Substitutions in a minibinder against a thioredoxin-dependent peroxiredoxin

The target was a thioredoxin-dependent peroxiredoxin from Prolixibacteraceae.

Target sequence: MKTIITILLAIIFVPAFSQPHANVKTGDKIIDFTAQLIDGSEVPMNKLYNESPLVLIVLRGWPEYQCPVCTRQVGEFVSEADQFKKYGAKILMIYPGPSEVLQEKAEEFAEDFTFPEGFYFALDQNYSMINKYGLRWDAPKETAYPSTFVVDKAGKVRFAKVSSSHGGRADVEEVVAALKEL

Starting binder: SPFAAMMLRFLRSLPPDERREAIRAFRRAVEEARRRGLNNDEEFRRFMFQARLKFRKFLRRRRAQ

The two are predicted to dock like this:
């Protein structure tokens, strides 16, 4: 009986959960890419952060439905645009998904917003950017681990929050606090 | 330009009556952009693309009634 209990206790030890890992963390140089904007134009990352702090927001994008948490998150950031303007910050939002439908679904998502000056909305076709960042949540009906990075004018990450769920995202207050410390 | 091509594809995707409505809405948006002095390409594209999104929302809401 004691031997069986001892064996059972040893068997209950479960390996640590798989955790999402970004390929970039606080203190690192941001991984550069060219953002594919929803309007069809392109902008290199360094043109966004060279003259202004940059808030990089990785959304879930199109996991085969419009994500309500993404809608609330984008709405909250848009509604607080004056706070980001106070710090001269630009906001880049990334909408990942399969390239076949992504333009149409991103436009459906974006219809409900009027993006202020300094806000950029980009498509991540076939998960190219989130794969580069190590943010691909490769499971059925998943896309990216939602993430937020604050990047200074030298391209250095000063804040990073990577969620292991559909929630747990940085809010406006966390981002503004990071911008204040630049 | 890729932006101009994308806008033309949008217009061609609409039924004729909605296409005419879209053209009128975009013409008004061009006039407003000029009144605001949006003379660099980035500002102009962003303003015009937001006008397209507002028009899509208008059509979606009308079709849902």
């Amino acid at each position: 009986m004691k031997t069986i209990i001892t064996i059972l206790l040893a068997i209950i030890f479960v390996p640590a959960f798989s955790q999402p890992h970004a390929n970039v963390k606080t203190g690192d140089k941001i991984i550069d890419f060219t953002a594919q904007l929803i309007d069809g134009s392109e902008v290199p990352m360094n043109k966004l952060y060279n003259e202004s702090p940059l808030v990089l927001i990785v959304l879930r994008g199109w996991p085969e439905y419009q994500c309500p948490v993404c809608t609330r998150q984008v709405g909250e950031f848009v509604s607080e645009a004056d706070q980001f303007k106070k710090y001269g910050a630009k906001i880049l939002m990334i909408y990942p998904g399969p390239s076949e439908v992504l333009q149409e679904k991103a436009e459906e998502f974006a219809e409900d917003f009027t993006f202020p000056e300094g806000f950029y909305f980009a498509l991540d076709q076939n998960y190219s950017m989130i794969n580069k960042y190590g943010l691909r949540w490769d499971a059925p009906k998943e896309t990216a681990y939602p993430s937020t990075f604050v990047v200074d004018k030298a391209g250095k990450v000063r804040f990073a929050k990577v969620s292991s769920s559909h929630g747990g995202r940085a809010d406006v207050e966390e981002v503004v606090a990071a911008l204040k410390e630049l | 330009s890729p932006f101009a091509a994308m806008m033309l594809r949008f217009l061609r995707s609409l039924p004729p009556d909605e296409r005419r409505e879209a053209i009128r809405a975009f013409r008004r948006a061009v006039e407003e952009a000029r009144r605001r002095g949006l003379n660099n390409d980035e500002e102009f594209r962003r303003f015009m693309f937001q006008a397209r999104l507002k028009f899509r929302k208008f059509l979606r809401r009308r079709r849902a009634q």

All structures and binding effects here were predicted from computer models, and none was measured.

The first candidate combined p.Glu42Gly, p.Arg46Leu, p.Arg52Ser and p.Arg56Gln in the binder's third helix. Glu42 had hydrogen-bonded to target Tyr120, Arg46 had grazed the Pro116 to Phe119 stretch, Arg52 had paired with Glu107, and Arg56 with Glu104, Glu107 and Glu111. This sequence was predicted to bind much more loosely than its parent, the starting design. No reliable binding mode emerged. Removing positive charge opposite an acidic helix probably hurt, but no single substitution could be blamed.

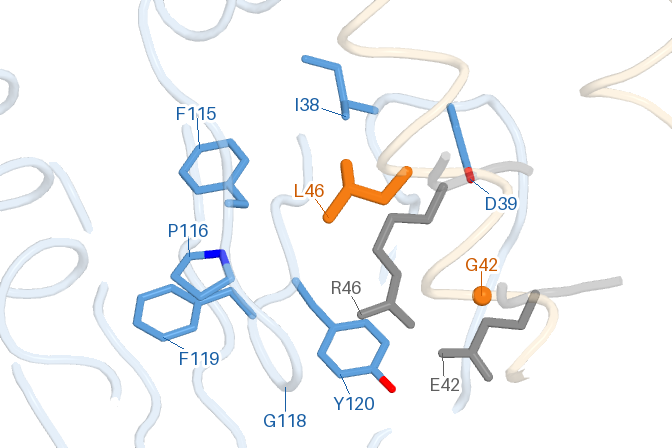
Binder p.Arg46Leu and p.Glu42Gly near target Pro116, Phe119 and Tyr120, with old side chains gray, new ones orange and target residues blue. Only one of the repeated predictions is pictured each time, with dashes for its possible hydrogen bonds; the text follows the consensus of the predictions, so the two can differ.

Next, p.Met6Asn replaced a methionine on the binder's first helix that rested against target Asp39. Predicted affinity decreased relative to the parent. The placement became uncertain, perhaps because a small polar amide covered this loop less well than a nonpolar side chain.

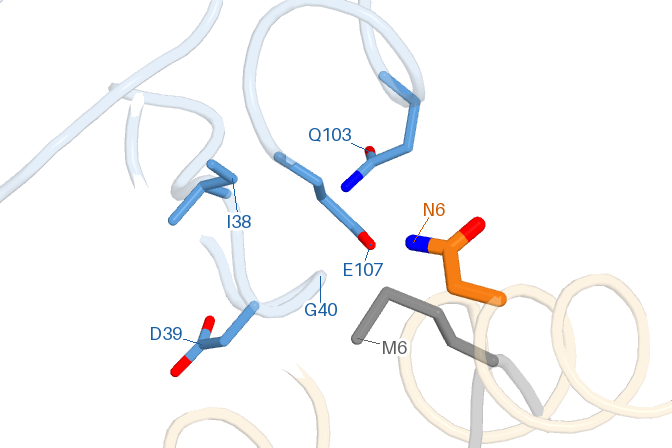
Binder p.Met6Asn near target Ile38, Asp39 and Gln103.

The substitution p.Glu42Asn changed the glutamate that lay against target Tyr120 and hydrogen-bonded to it. This candidate was a weaker predicted binder than the parent. It had no dependable docking position. Asparagine, being shorter and neutral, may have been a poorer partner for the tyrosine.

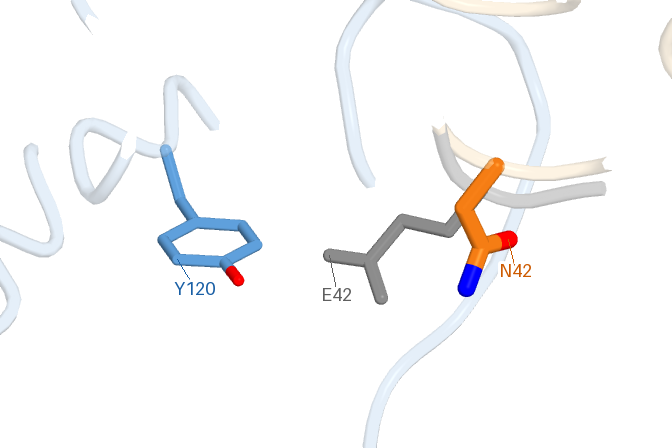
Binder p.Glu42Asn beside target Tyr120.

With p.Phe49Met, the binder gave up a ring that sat on target Ile38, Asp39 and Glu107. The modelled interaction was strengthened, and this candidate became the parent. Met49 kept the same partners, while binder Leu53 gained contact with target Glu111. A flexible side chain may have let the helix settle more closely than the rigid ring had.

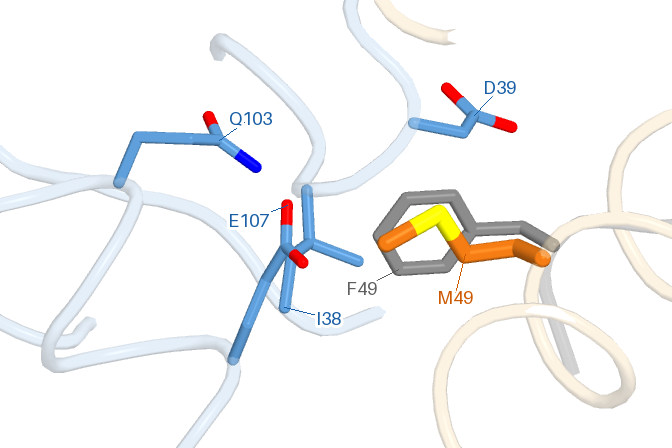
Binder p.Phe49Met among target Ile38, Asp39, Gln103 and Glu107.

The substitution p.Lys57Glu reversed the charge of a lysine that touched target Glu111 and formed a salt bridge with Asp112. The sequence was predicted to bind far more loosely. The models offered no convincing complex, probably because the new carboxylate was repelled by those acidic residues.

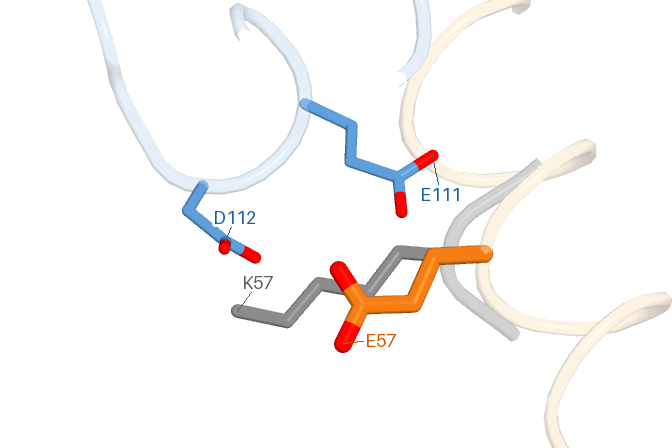
Binder p.Lys57Glu facing target Glu111 and Asp112.

Another candidate paired p.Arg45Thr with p.Arg56Glu. Arg45 had formed a salt bridge with target Asp39, and Arg56 with Glu104, Glu107 and Glu111. Computed affinity fell sharply against the parent. No trustworthy arrangement was found. An acid placed among glutamates was a likely cause, although the loss of Arg45 could also have contributed.

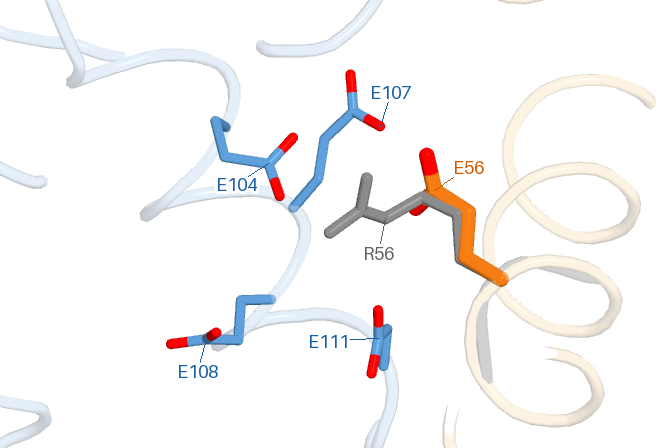
Binder p.Arg56Glu, overlaid on the parent's pose, near target Glu104, Glu107, Glu108 and Glu111.

In p.Met6Val, the methionine against target Asp39 gave way to a short, branched side chain. The candidate was predicted to be about as effective a binder as the parent, which was retained. Val6 touched Asp39, Gly40 and Gln103. Binder Arg45 reached target Ser41 and Arg52 hydrogen-bonded to the Ile38 backbone, but Met49 lost Glu107. Taken with the asparagine result, this suggested that nonpolar character mattered more than length at position 6.

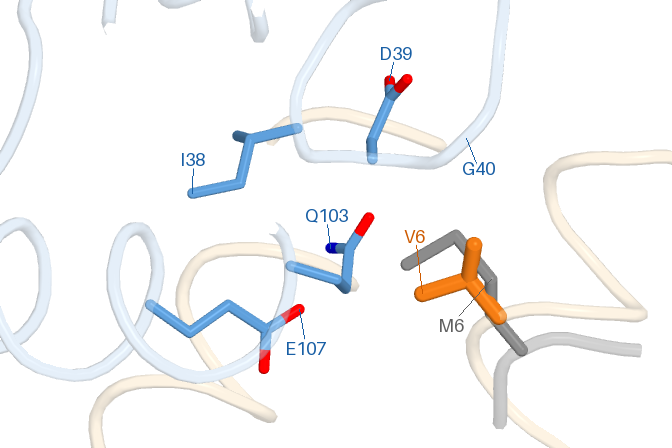
Binder p.Met6Val near target Asp39, Gly40 and Gln103.

The substitution p.Arg52Lys exchanged the basic residue paired with target Glu107. The predicted interaction was strengthened, making this the new parent. Lys52 kept the salt bridge, and binder Arg45 lost its packing against target Asp39. Lysine evidently could supply the charge, but the contacts did not explain the gain.

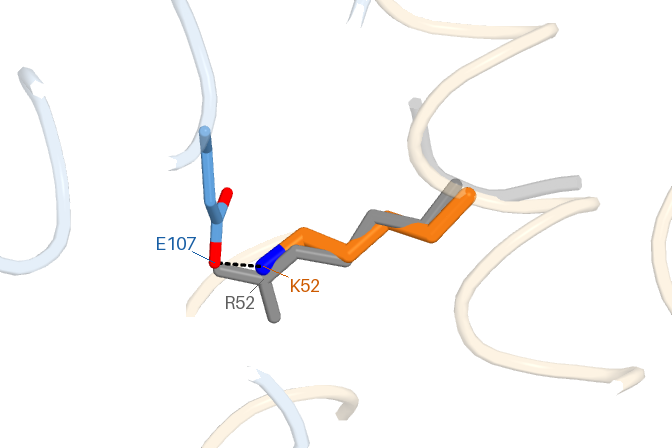
Binder p.Arg52Lys beside target Glu107.

Then came p.Met6Asn, p.Glu42Asn, p.Leu53Arg and p.Arg56Tyr together. Met6 had touched target Asp39 and Glu42 had bonded to Tyr120, while Leu53 lay on Glu107, Ala110 and Glu111, and Arg56 engaged the glutamate cluster. This sequence was expected to bind much more loosely. Its position on the target was unresolved. Each asparagine had already been unfavorable alone, so the effects at 53 and 56 could not be separated out.

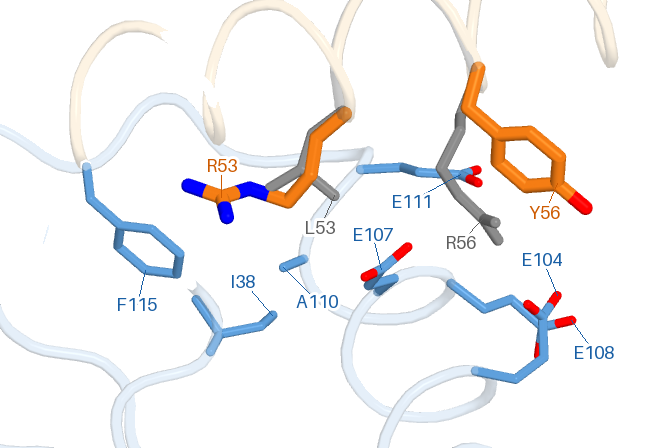
Binder p.Arg56Tyr and p.Leu53Arg, overlaid on the parent's pose, near target Glu104, Glu107, Ala110 and Glu111.

The following candidate carried p.Ala22Gly and p.Gln50Asn. Ala22, on the second helix, had no stable target contact, and Gln50 only brushed target Phe113 to Phe115. Predicted affinity increased over the parent, and both substitutions were kept. Gly22 stayed out of the interface, whereas Asn50 lay against Thr114 and hydrogen-bonded to the Phe115 backbone. Binder Arg46 lost backbone bonds to target Phe115 and Phe119 but gained contact with Glu117, Glu42 packed against Tyr120, and Glu43 came near the like-charged Glu117. The shorter amide plausibly fitted this loop better, though it was never tested alone.

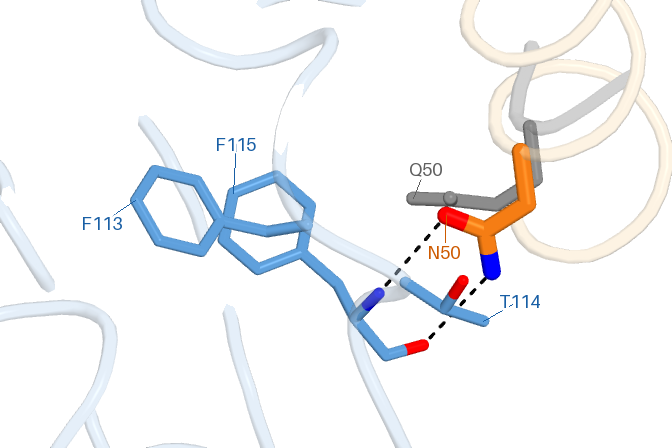
Binder p.Gln50Asn beside target Phe113, Thr114 and Phe115.

The substitution p.Arg46Ala shortened an arginine that now lay along target Pro116 and Glu117 and hydrogen-bonded to the Pro116 backbone. The candidate was a much weaker predicted binder than the parent. Ala46 made no lasting contact, presumably because a methyl group could neither reach the loop nor donate a hydrogen bond.

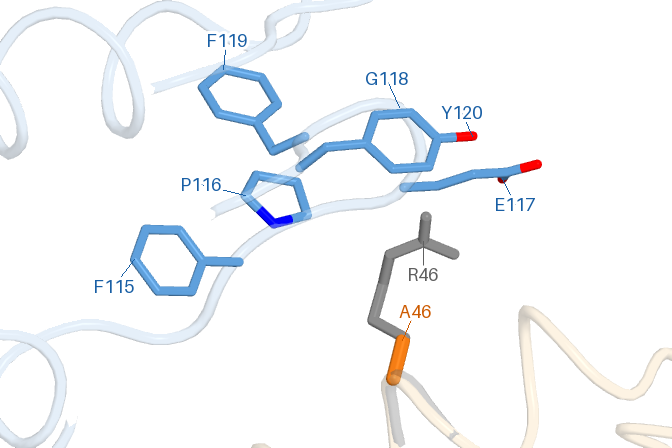
Binder p.Arg46Ala opposite the target stretch from Phe115 to Tyr120.

Near the binder's N-terminus, p.Phe3Leu replaced a ring resting on target Asp39. The computed interaction was strengthened, so this candidate took over as parent. Leu3 still touched Asp39, and binder Met6 now reached target Gln103. The smaller side chain may have allowed the first helix to sit closer.

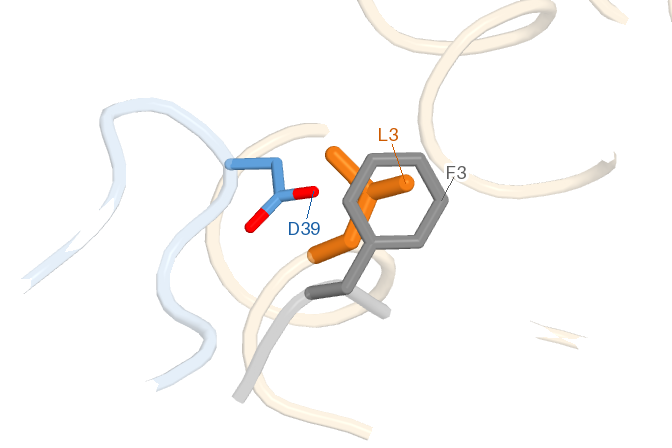
Binder p.Phe3Leu against target Asp39.

The substitution p.Arg61Lys altered a residue late in the third helix with no consistent target contact. The sequence was predicted to bind with essentially unchanged tightness and was not adopted. Lys61 also stayed clear of the target, as might be expected for a conservative swap outside the interface.

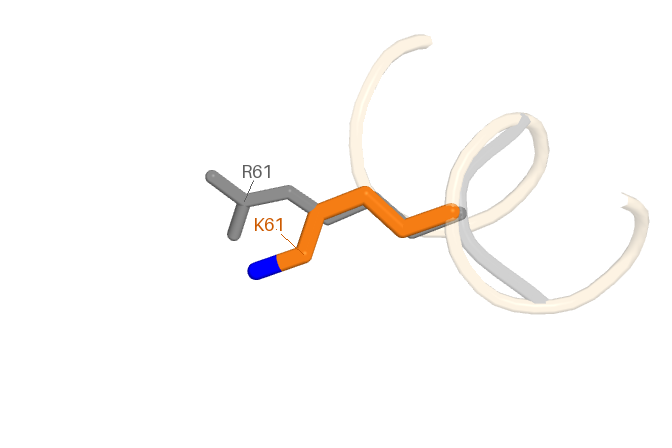
Binder p.Arg61Lys, with no target residue near enough to draw.

A further candidate joined p.Leu3Ile to p.Arg60Ala. Leu3 had touched target Asp39, and Arg60 had formed salt bridges with Glu111 and Asp112. Modelled affinity dropped steeply relative to the parent. Ile3 kept its partner, but Ala60 scarcely reached Glu111. Binder Met6 lost target Gln103, while Arg45 gained a hydrogen bond to Ser41. The missing salt bridges were the likelier cause, although isoleucine could not be cleared.

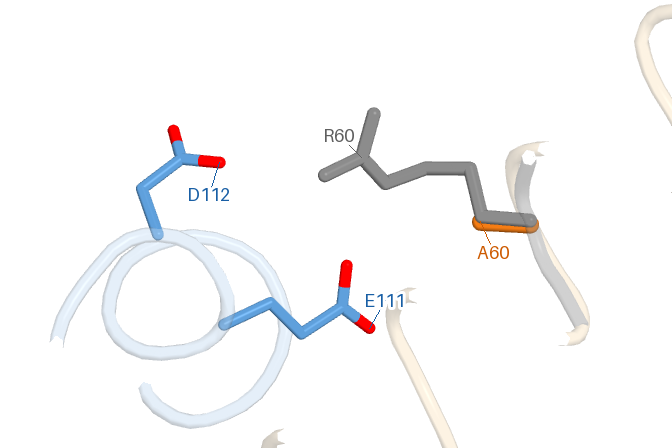
Binder p.Arg60Ala opposite target Glu111 and Asp112.

With p.Lys57Leu, the lysine that touched target Glu111 and paired with Asp112 became nonpolar. The candidate was predicted to be a roughly equal binder, and the parent stayed. Leu57 kept the Glu111 contact without the salt bridge. Positive charge therefore seemed dispensable here, even though negative charge had been costly.

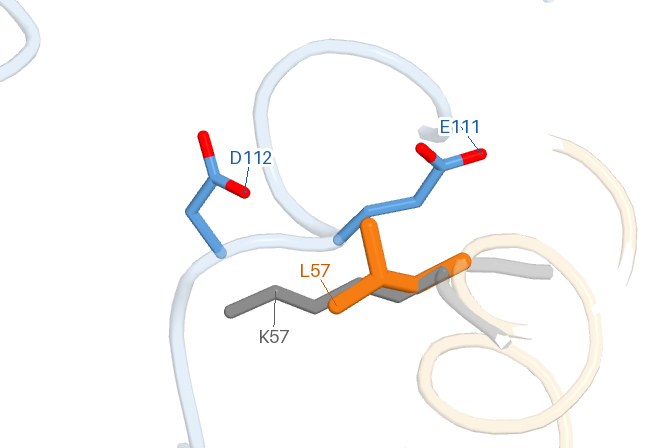
Binder p.Lys57Leu beside target Glu111 and Asp112.

The next set was p.Arg45Glu, p.Asn50Leu, p.Leu53Arg and p.Lys57His. Arg45 had engaged target Asp39 and Ser41, Asn50 had met Thr114 and the Phe115 backbone, Leu53 had covered Glu107, Ala110 and Phe115, and Lys57 had contacted Glu111 and Asp112. The predicted interaction was greatly weakened. No well-defined complex remained. Repulsion from Asp39, a lost backbone bond and a charge in a partly nonpolar patch were all plausible contributors.

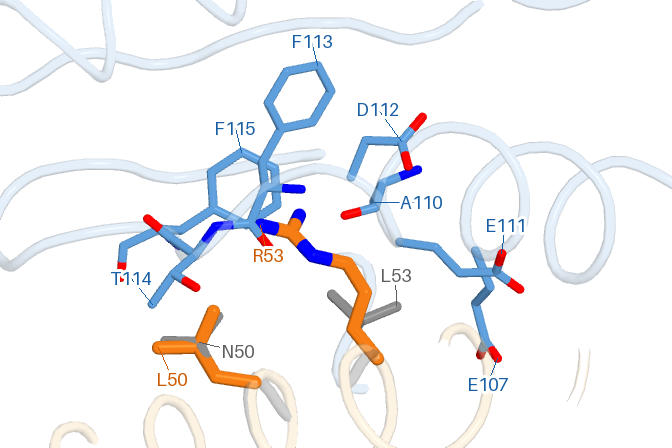
Binder p.Leu53Arg and p.Asn50Leu, overlaid on the parent's pose, near target Glu107, Ala110, Thr114 and Phe115.

The substitution p.Arg56Trp put an aromatic side chain in place of the arginine bridging target Glu104, Glu107 and Glu111. This sequence was predicted to bind far more loosely. Trp56 held no persistent contact, and binder Asn50 and Leu53 lost their hold on target Phe115, as Met6 did on Gln103. Bulk apparently could not replace charge, and the disturbance spread across the interface.

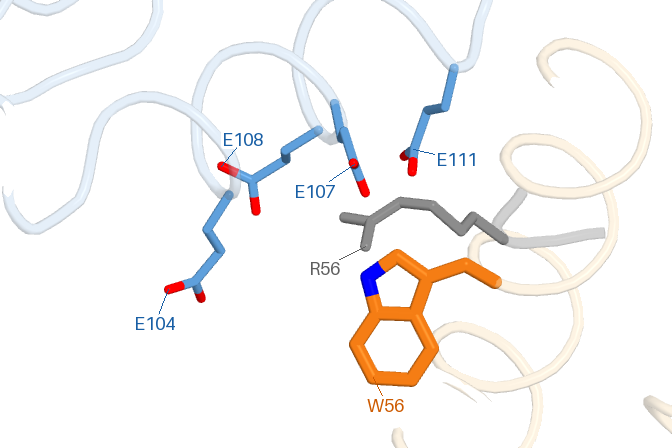
Binder p.Arg56Trp near target Glu104, Glu107, Glu108 and Glu111.

Another candidate brought together p.Met6Leu, p.Leu8Gln, p.Glu31Ala and p.Lys57Arg. Met6 had touched target Asp39 and Gln103, Lys57 had contacted Glu111 and Asp112, and neither Leu8 nor Glu31 had a regular partner. Predicted affinity increased, and all were carried forward. Leu6 kept methionine's contacts, while Gln8 and Ala31 remained off the interface. Arg57 lay against Glu111 and Asp112, trading the salt bridge for a hydrogen bond to the Glu111 backbone. Binder Leu3 gained a main-chain hydrogen bond with target Asp39, and Glu43 no longer sat close to target Glu117. Any of these shifts might have helped, but no substitution was isolated.

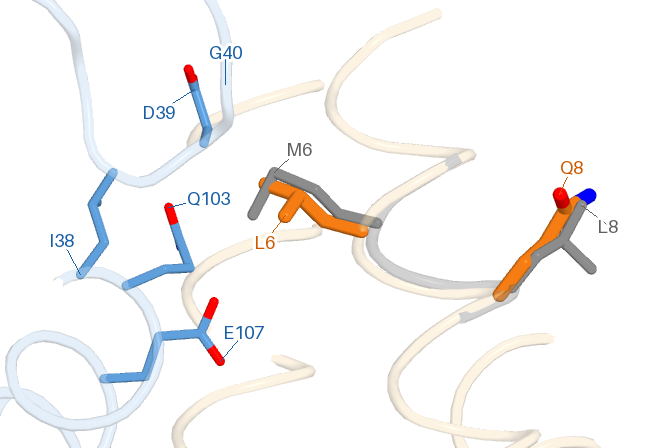
Binder p.Met6Leu and p.Leu8Gln, with target Ile38, Asp39, Gly40, Gln103 and Glu107.

That candidate was the best overall, with a confidently modelled interface and far stronger predicted binding than the start. It carried p.Phe3Leu, p.Met6Leu, p.Leu8Gln, p.Ala22Gly, p.Glu31Ala, p.Phe49Met, p.Gln50Asn, p.Arg52Lys and p.Lys57Arg.

Final binder: SPLAALMQRFLRSLPPDERREGIRAFRRAVAEARRRGLNNDEEFRRFMMNAKLKFRRFLRRRRAQ

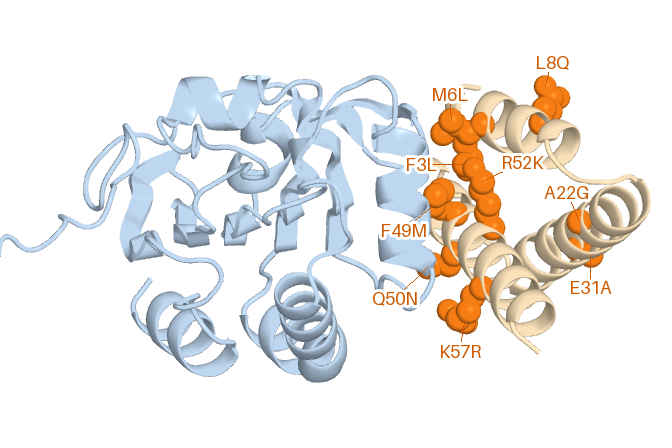
The whole final complex, with the target pale blue, the binder pale orange and side chains that differ from the start as orange spheres.

Overall, the predictions favored a basic third helix facing the target's acidic residues. Binder Arg56 against Glu104, Glu107 and Glu111 had the clearest support, along with lysine at 52 for Glu107. Arg60 for Glu111 and Asp112, and Arg45 for Asp39, also looked worth keeping, though they were changed only in combinations. Position 57 accepted lysine or leucine, and held arginine in the best design.

Around target Ile38 and Asp39, the predictions favored nonpolar, nonaromatic binder side chains: leucine at 3, methionine at 49, and methionine, valine or leucine at 6. Leu53 covered the neighboring Ala110 and Phe115 patch. From target Thr114 to Tyr120, they favored hydrogen-bonding side chains of suitable reach, namely binder Arg46, Glu42 and probably Asn50.

The changes to avoid, by these predictions, were acids facing the target's carboxylates, any loss of charge at binder position 56, shortening Arg46 or Glu42, and a small polar residue at position 6.